Engineer: The target is a glutaredoxin family protein from Pseudomonadota.

Target sequence: MIQLTLYGRAYCHLCDDMKVALEPFRRDFSFVLHEVDVDSDPVLEGRFGERVPVLLAGTPQTPSEAARELCHYFLDAPAVQAWLAAQTVSD

Starting minibinder: LMLEEIMENLTALEVALYQMLAKLRELIQKTSSSRKIEKYEEMRRIIRKMVDIAKELYSMMKELAEQ

Backbone model:
């Protein structure tokens, strides 16, 4: 199952917009979106708080320094499409 | 139509303010001068207030758009 993490915060229309922009991708891809509130942890707020929303590949347990960032502020549809398509290739 | 344009401008403003905050954080990390750090932190406090104001305006306009 494909895993994505969205770092965001409450009362964040950019975060809401990114979630809305992701929904059409569920037509062609099956993925889990982990939503993490950056205000719950000072380390997360320091790293992501001025960049939210941040969409990363993987789960929240993937070290954020090693996680691949797909986009921030606005959904980058070509980047997300390309990454999701690459995850569905089977050997 | 005109309400949409204002909301788009507010969104662009929020992003610009967050980018300014991020750049000031980089400057703080790269300087050893306590006087400069204090100035950069004061600028960041002012910019955070501007973010709050922009969010308030966006929320008010979103309410009108949903009526």
């Amino acid at each position: 199952m494909i895993q994505l993490t969205l770092y965001g915060r409450a009362y964040c229309h950019l975060c809401d917009d990114m979630k809305v922009a992701l929904e059409p991708f569920r037509r062609d891809f099956s993925f889990v979106l982990h939503e993490v509130d950056v205000d719950s942890d000072p380390v997360l707020e320091g790293r992501f708080g001025e960049r939210v929303p941040v969409l990363l590949a993987g789960t929240p347990q993937t070290p954020s320094e090693a996680a691949r960032e797909l986009c921030h502020y606005f959904l980058d549809a070509p980047a997300v499409q390309a990454w999701l398509a690459a995850q569905t290739v089977s050997d | 139509l005109m309400l949409e344009e204002i909301m788009e401008n507010l969104t662009a403003l929020e992003v610009a303010l967050y980018q300014m905050l991020a750049k000031l954080r980089e400057l703080i990390q790269k300087t050893s001068s306590s006087r400069k750090i204090e100035k950069y932190e004061e600028m960041r406090r002012i910019i955070r207030k501007m973010v709050d104001i922009a969010k308030e305006l966006y929320s008010m306009m979103k309410e009108l758009a949903e009526q």

Analyst: Every structure and binding effect discussed here is computed, not measured.

Engineer: The first mutant is K55E, in the binder's second helix. The lysine sits close to target R9, another positive charge. What does reversing its charge do?

Analyst: It is expected to enhance affinity, and this mutant becomes the parent. E55 rests against target Y11, C12 and H13, hydrogen bonding to both the backbone and side chain of H13. Binder Y18 also gains a hydrogen bond to target R9, and binder T11 one to H13. The mutation probably relieves repulsion and puts a carboxylate near the start of a target helix, where backbone NH groups welcome negative charge.

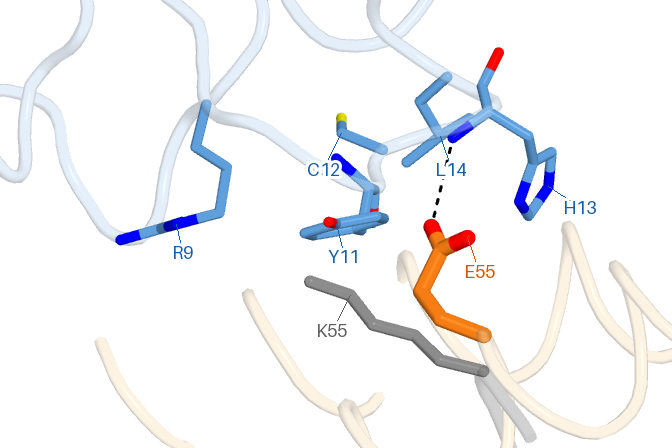
K55E beside target R9, Y11, C12 and H13, with the old side chain gray, the new one orange and target residues blue. The close-ups each come from a single predicted structure, whose polar contacts are dashed; the text counts only contacts that most of the models share.

Engineer: In the binder's first helix, Y18 bonds to target R9 and lies against L14, E50, V52 and Y73. How does Y18A fare?

Analyst: It underperforms the parent in silico. Alanine reaches only target Y73, which suggests that the tyrosine's broad surface, its hydrogen bond or both are useful.

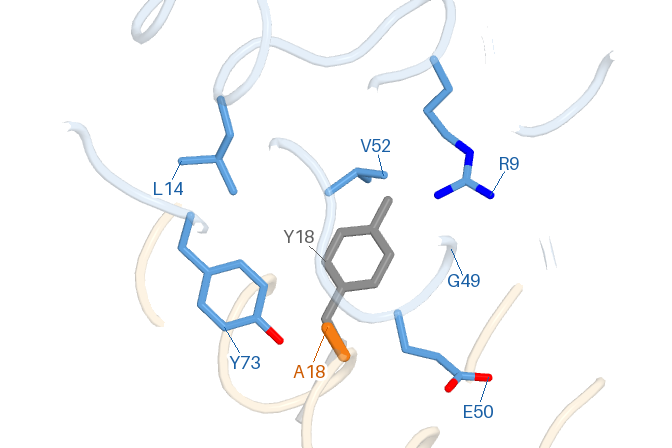
Y18A with target R9, L14, E50, V52 and Y73.

Engineer: What about E14T/E55N? Binder E14 touches and hydrogen bonds to target H13, while E55 sits against Y11, C12 and H13.

Analyst: The pair is expected to reduce affinity. T14 touches target H13 and L14 without a hydrogen bond, and binder T11 loses its bond to H13. N55 still bonds to H13 and adds the backbone of target Y11. Losing the charge at 55 may matter, but the two mutations cannot be separated here.

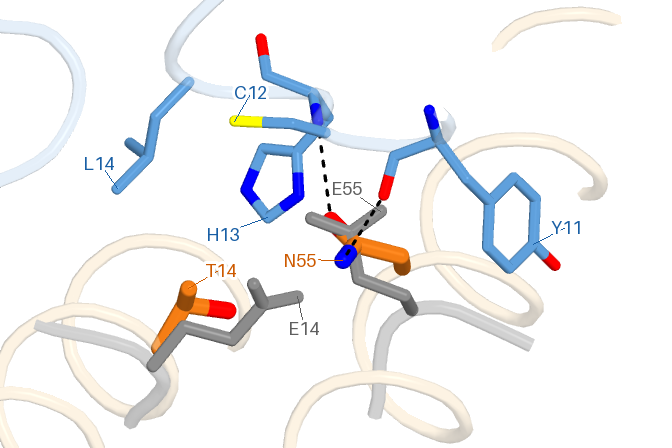
E14T/E55N near target Y11, C12, H13 and L14.

Engineer: R25Q/E55V replaces a first-helix arginine that forms salt bridges with target E45 and E50, along with the glutamate bonded to target H13. What happens?

Analyst: Affinity is expected to fall sharply. The binder cannot be placed reliably on the target, so there are no new contacts to read. Glutamine cannot form salt bridges and valine's side chain cannot hydrogen bond, so either loss could contribute.

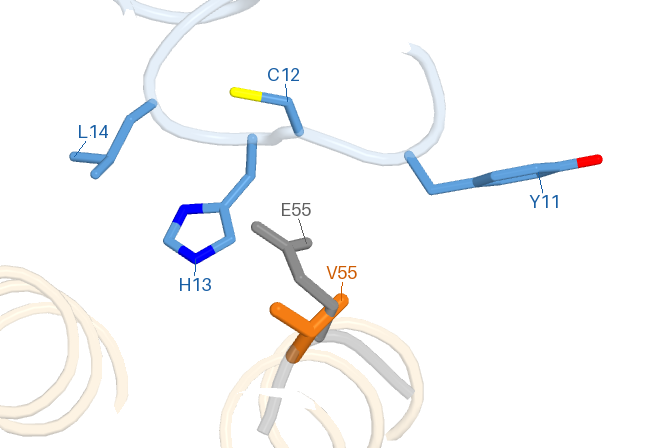
The E55V mutation of this pair, with target Y11, C12, H13 and L14.

Engineer: And E14T/L21M? Both are in the first helix, where E14 bonds to target H13 and L21 leans on target E50.

Analyst: This mutant outperforms the parent in silico, and both mutations carry forward. T14 only grazes target H13 and L14, while M21 stays against E50. Binder R48 gains contact with target R9, and binder R25 loses its bridge to target E45. These shifts do not clearly explain the gain, and neither mutation can take the credit alone.

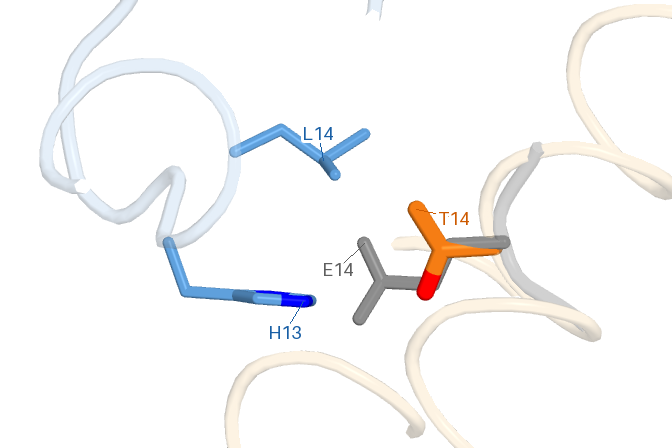
The E14T mutation of this pair, with target H13 and L14.

Engineer: In this parent, binder Y18 bonds to target R9 and touches E50, V52 and Y73. What does Y18E do?

Analyst: It is expected to reduce affinity greatly, and no dependable bound arrangement emerges. Glutamate might in principle pair with target R9, but it removes the ring and probably brings negative charge too near target E50.

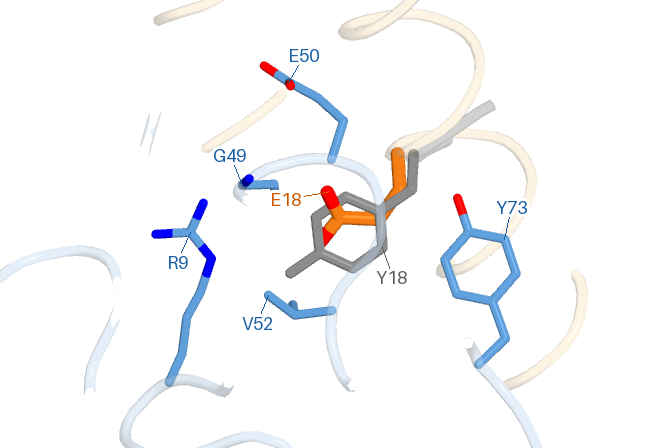
Y18E with target R9, E50, V52 and Y73.

Engineer: Binder T11, in the first helix, hydrogen bonds to target H13 and touches F74. How does T11Y compare?

Analyst: It underperforms by a wide margin in silico. The tyrosine touches target H13, L14, D17 and F74, but the hydrogen bond is gone. Wider contact need not mean a better fit, and this spot may suit a small polar side chain.

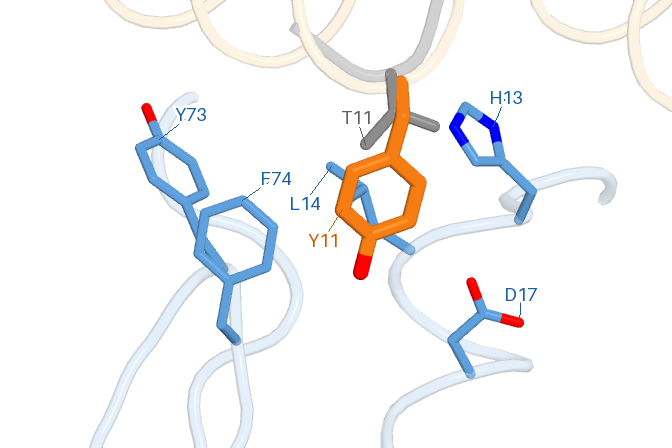
T11Y among target H13, L14, D17, Y73 and F74.

Engineer: T14H/E55S changes the threonine that brushes target H13 and L14, and the glutamate bonded to H13. What is the prediction?

Analyst: A large reduction in affinity is expected, and the binder's placement is uncertain. Serine may be too short to replace glutamate's bonds, or histidine may crowd target H13. The pair does not distinguish these possibilities.

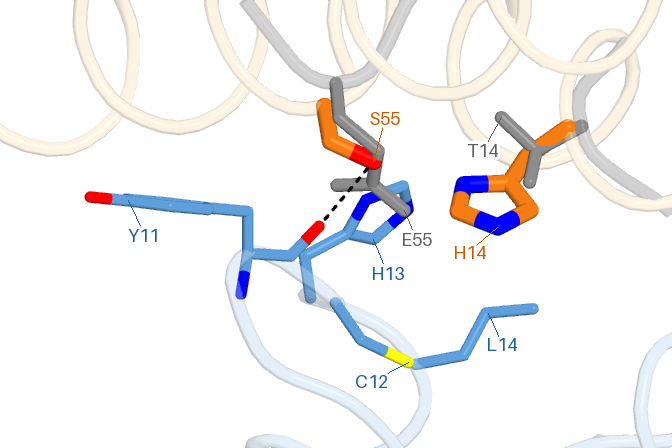
T14H/E55S beside target Y11, C12, H13 and L14.

Engineer: L1N alters the binder's N-terminal residue, which has no lasting contact with the target. How does it do?

Analyst: In silico it outperforms the parent, which it now replaces. Asparagine makes no stable contact either, so the interface offers no explanation for the gain.

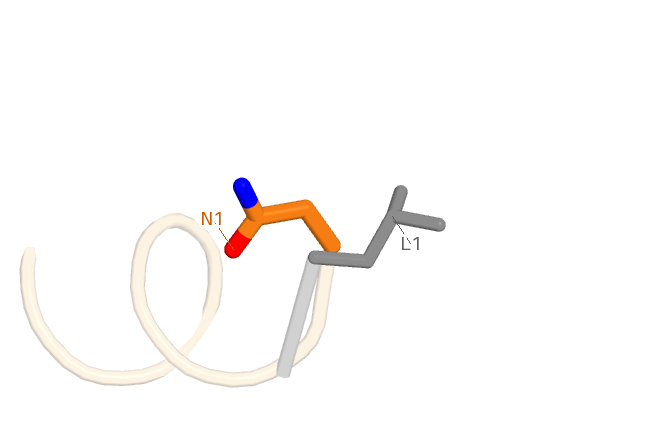
L1N, with no target residue near enough to be drawn.

Engineer: Y18H puts a different ring where tyrosine bonds to target R9 and meets E50, V52 and Y73. What follows?

Analyst: The mutation is expected to reduce affinity substantially. Histidine still touches target E50 and Y73 but loses V52 and the bond to R9. Its shorter side chain probably cannot span the same site.

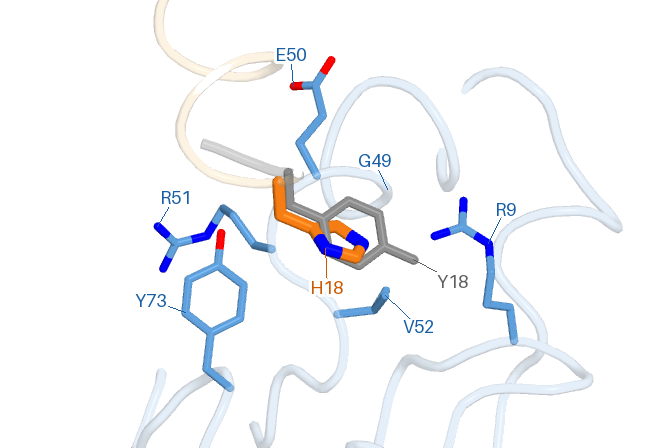
Y18H with target R9, E50, V52 and Y73.

Engineer: Binder R44, in the second helix, forms a salt bridge with target E50. What about R44P?

Analyst: That mutant underperforms in silico. Proline has no consistent contact with the target. The lost bridge is a likely cause, and proline may also disturb the helix because it lacks a backbone NH.

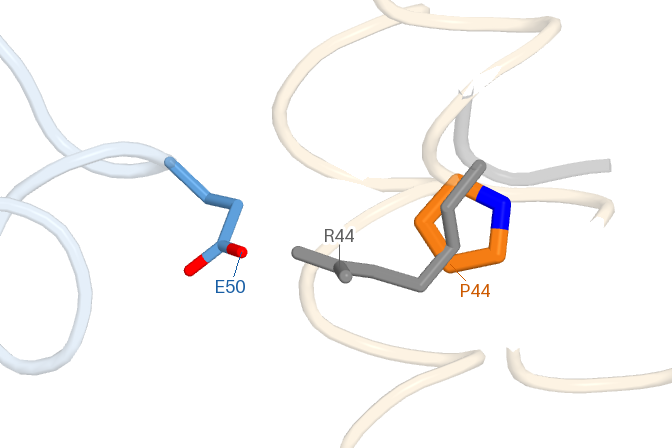
R44P and target E50.

Engineer: E55Q swaps an acid for an amide of similar size, at the binder position that meets target Y11, C12 and H13. How does it compare?

Analyst: Reduced affinity is expected. Glutamine keeps the hydrogen bonds to the backbone and side chain of target H13 but no longer rests against Y11 and C12. With shape nearly preserved, this single mutation suggests that the negative charge itself helps.

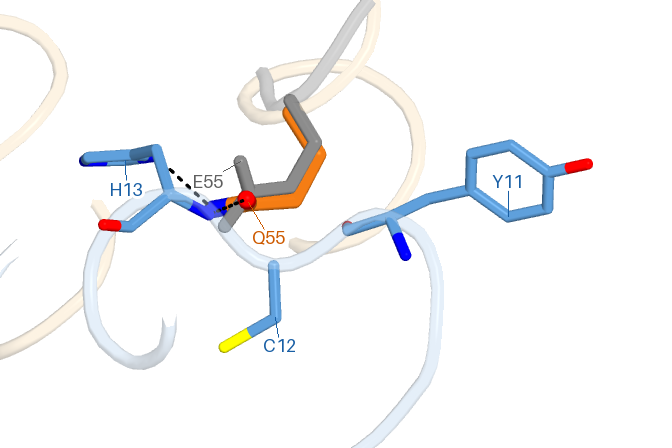
E55Q beside target Y11, C12 and H13.

Engineer: And E55I, which puts a hydrophobic side chain in place of that same glutamate bonded to target H13?

Analyst: It underperforms heavily in silico. Isoleucine only skims target Y11, C12 and H13 and makes no hydrogen bonds to them. Losing those bonds as well as the charge would explain a larger penalty than glutamine's.

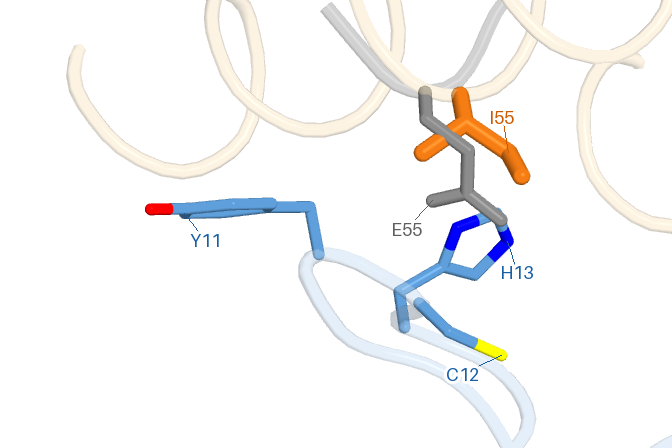
E55I beside target Y11, C12 and H13.

Engineer: One turn along the second helix, binder Y58 lies against target H13. What does Y58S do?

Analyst: It is expected to reduce affinity. Serine still touches H13, and binder K62 gains a salt bridge with target D17, so the contacts alone do not account for the drop. The larger ring may simply cover the histidine better.

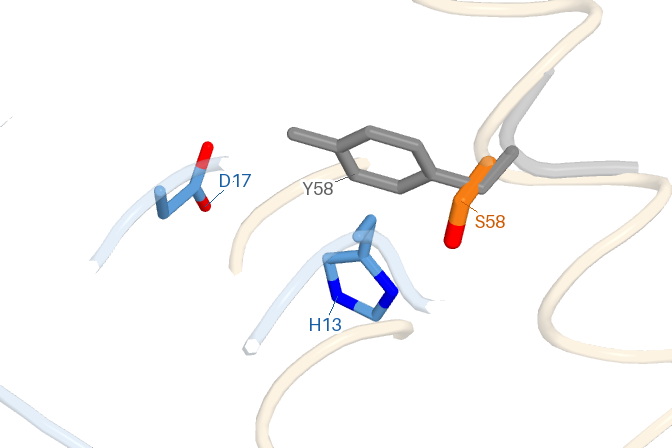
Y58S with target H13 and D17.

Engineer: Y18L offers leucine to the site where tyrosine meets target R9, E50, V52 and Y73. How does it fare?

Analyst: In silico it greatly underperforms the parent. Like histidine, leucine keeps target E50 and Y73 while losing V52 and the bond to R9. Hydrophobic character alone seems insufficient here.

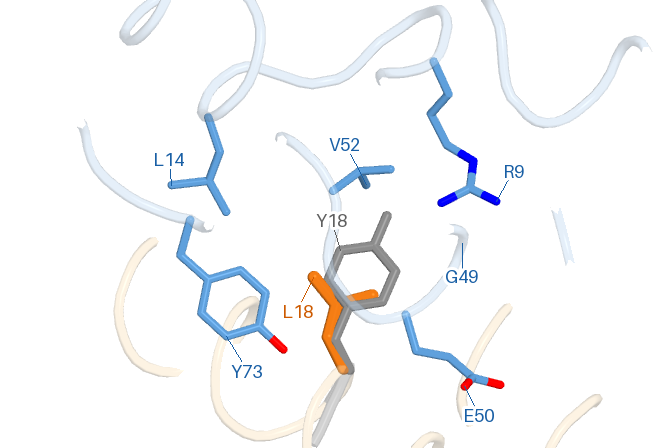
Y18L with target R9, L14, E50, V52 and Y73.

Engineer: Y18K replaces the same tyrosine, bonded to target R9 and lying against E50, with a long, positive side chain. What is the result?

Analyst: A steep reduction in affinity is expected. Lysine bonds to the backbone of target V52 and touches Y73, but the R9 bond and E50 contact disappear. Binder R48 also loses a salt bridge with target D39. A flexible chain probably fills the ring's place poorly, and its charge may repel R9.

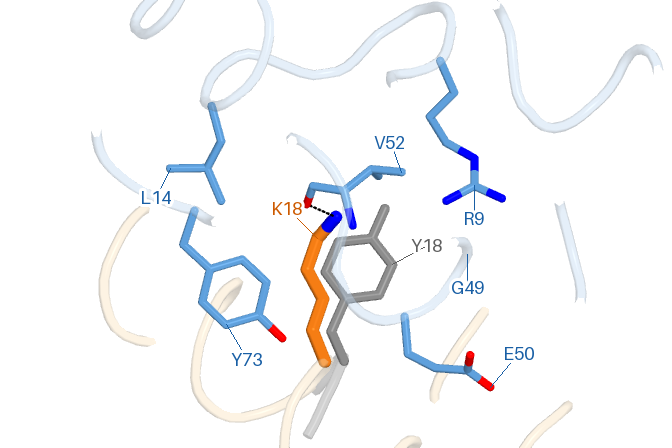
Y18K with target R9, L14, E50, V52 and Y73.

Engineer: R48A/E55D changes two second-helix residues. R48 bridges to target D39 and touches R9 despite their like charges, and E55 meets target Y11, C12 and H13. What happens?

Analyst: The mutant underperforms severely in silico. A48 has no persistent target contact, while D55 keeps C12 and the bonds to H13 but loses Y11. The missing bridge, aspartate's shorter reach or both could outweigh any relief of repulsion.

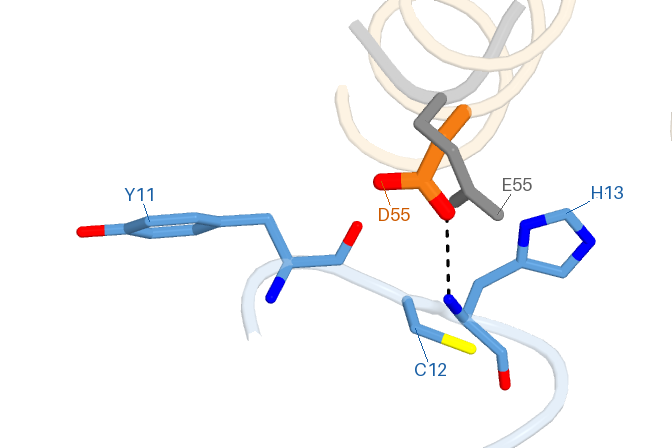
The E55D mutation of this pair, with target Y11, C12 and H13.

Engineer: In M21I/R44I, both original residues meet target E50, methionine by packing and arginine through a salt bridge. How do isoleucines do?

Analyst: Together they are expected to reduce affinity. I21 still touches E50, but I44 makes no lasting contact. As with R44P, the lost bridge is a plausible cause, though M21I may contribute.

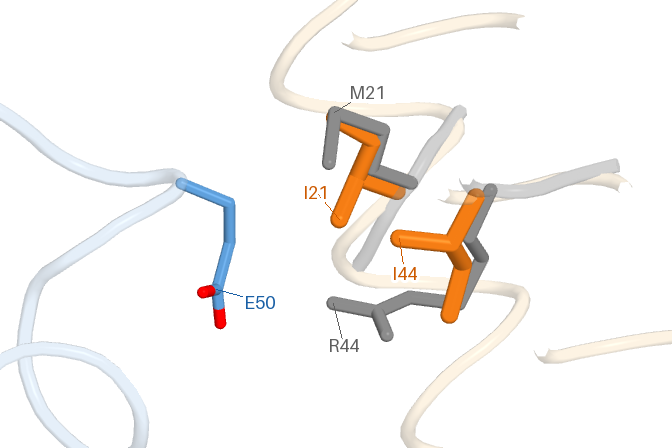
M21I/R44I around target E50.

Engineer: What about Y18F/R25K? Binder Y18 bonds to target R9 and meets E50, V52 and Y73, while binder R25 touches target G46 and bridges to E50.

Analyst: This pair strongly underperforms in silico. Phenylalanine keeps the ring contacts but cannot bond to R9. Lysine keeps the E50 bridge and bonds to the backbone of G46, and binder E55 loses contact with target Y11. The missing hydroxyl is a reasonable suspect, consistent with the other mutants at 18, but its effect is not isolated from R25K.

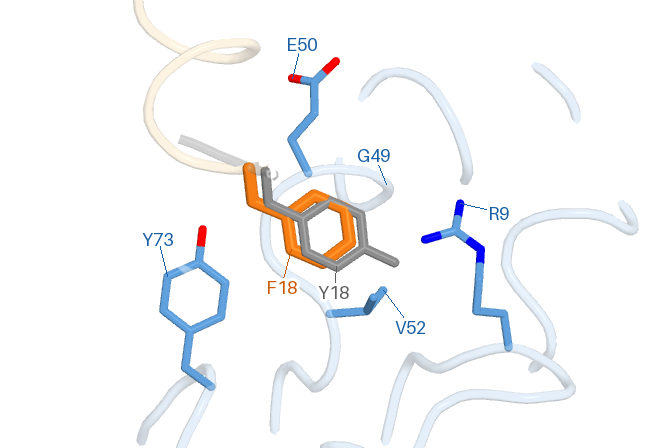
The Y18F mutation of this pair, with target R9, E50, V52 and Y73.

Engineer: Which design comes out best overall?

Analyst: The one carrying L1N/E14T/L21M/K55E. It far outperforms the starting design in silico, and its interface is predicted with confidence.

Final sequence: NMLEEIMENLTALTVALYQMMAKLRELIQKTSSSRKIEKYEEMRRIIRKMVDIAEELYSMMKELAEQ

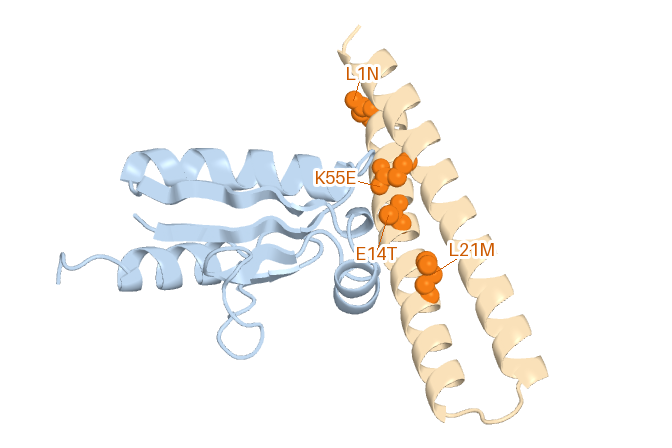
The whole final complex, with the target pale blue, the binder pale orange and the side chains that differ from the start as orange spheres.

Engineer: What does this target want from a binder?

Analyst: The predictions most clearly favor tyrosine at binder position 18 and glutamate at 55. The tyrosine lays its ring against target E50, V52 and Y73 while bonding to R9. The glutamate fits against target Y11 and C12 and bonds to H13, where both its charge and its hydrogen bonds appear to count.

Around these, the favored design has arginines at binder positions 25 and 44 facing target E50, and one at 48 facing target D39, although 25 and 48 change only in paired mutants. Near target H13, the predictions prefer a small, hydrogen-bonding threonine at binder position 11 and an aromatic side chain at 58. Binder V15 and Q19 cover target Y73 but are never varied. Binder T14 and M21 are supported only as a pair, and N1 is favored for no visible reason at the interface.

The predictions argue against positive or hydrophobic side chains at binder position 55, replacing the tyrosine at 18, a bulky ring at 11, and giving up the salt bridge at 44.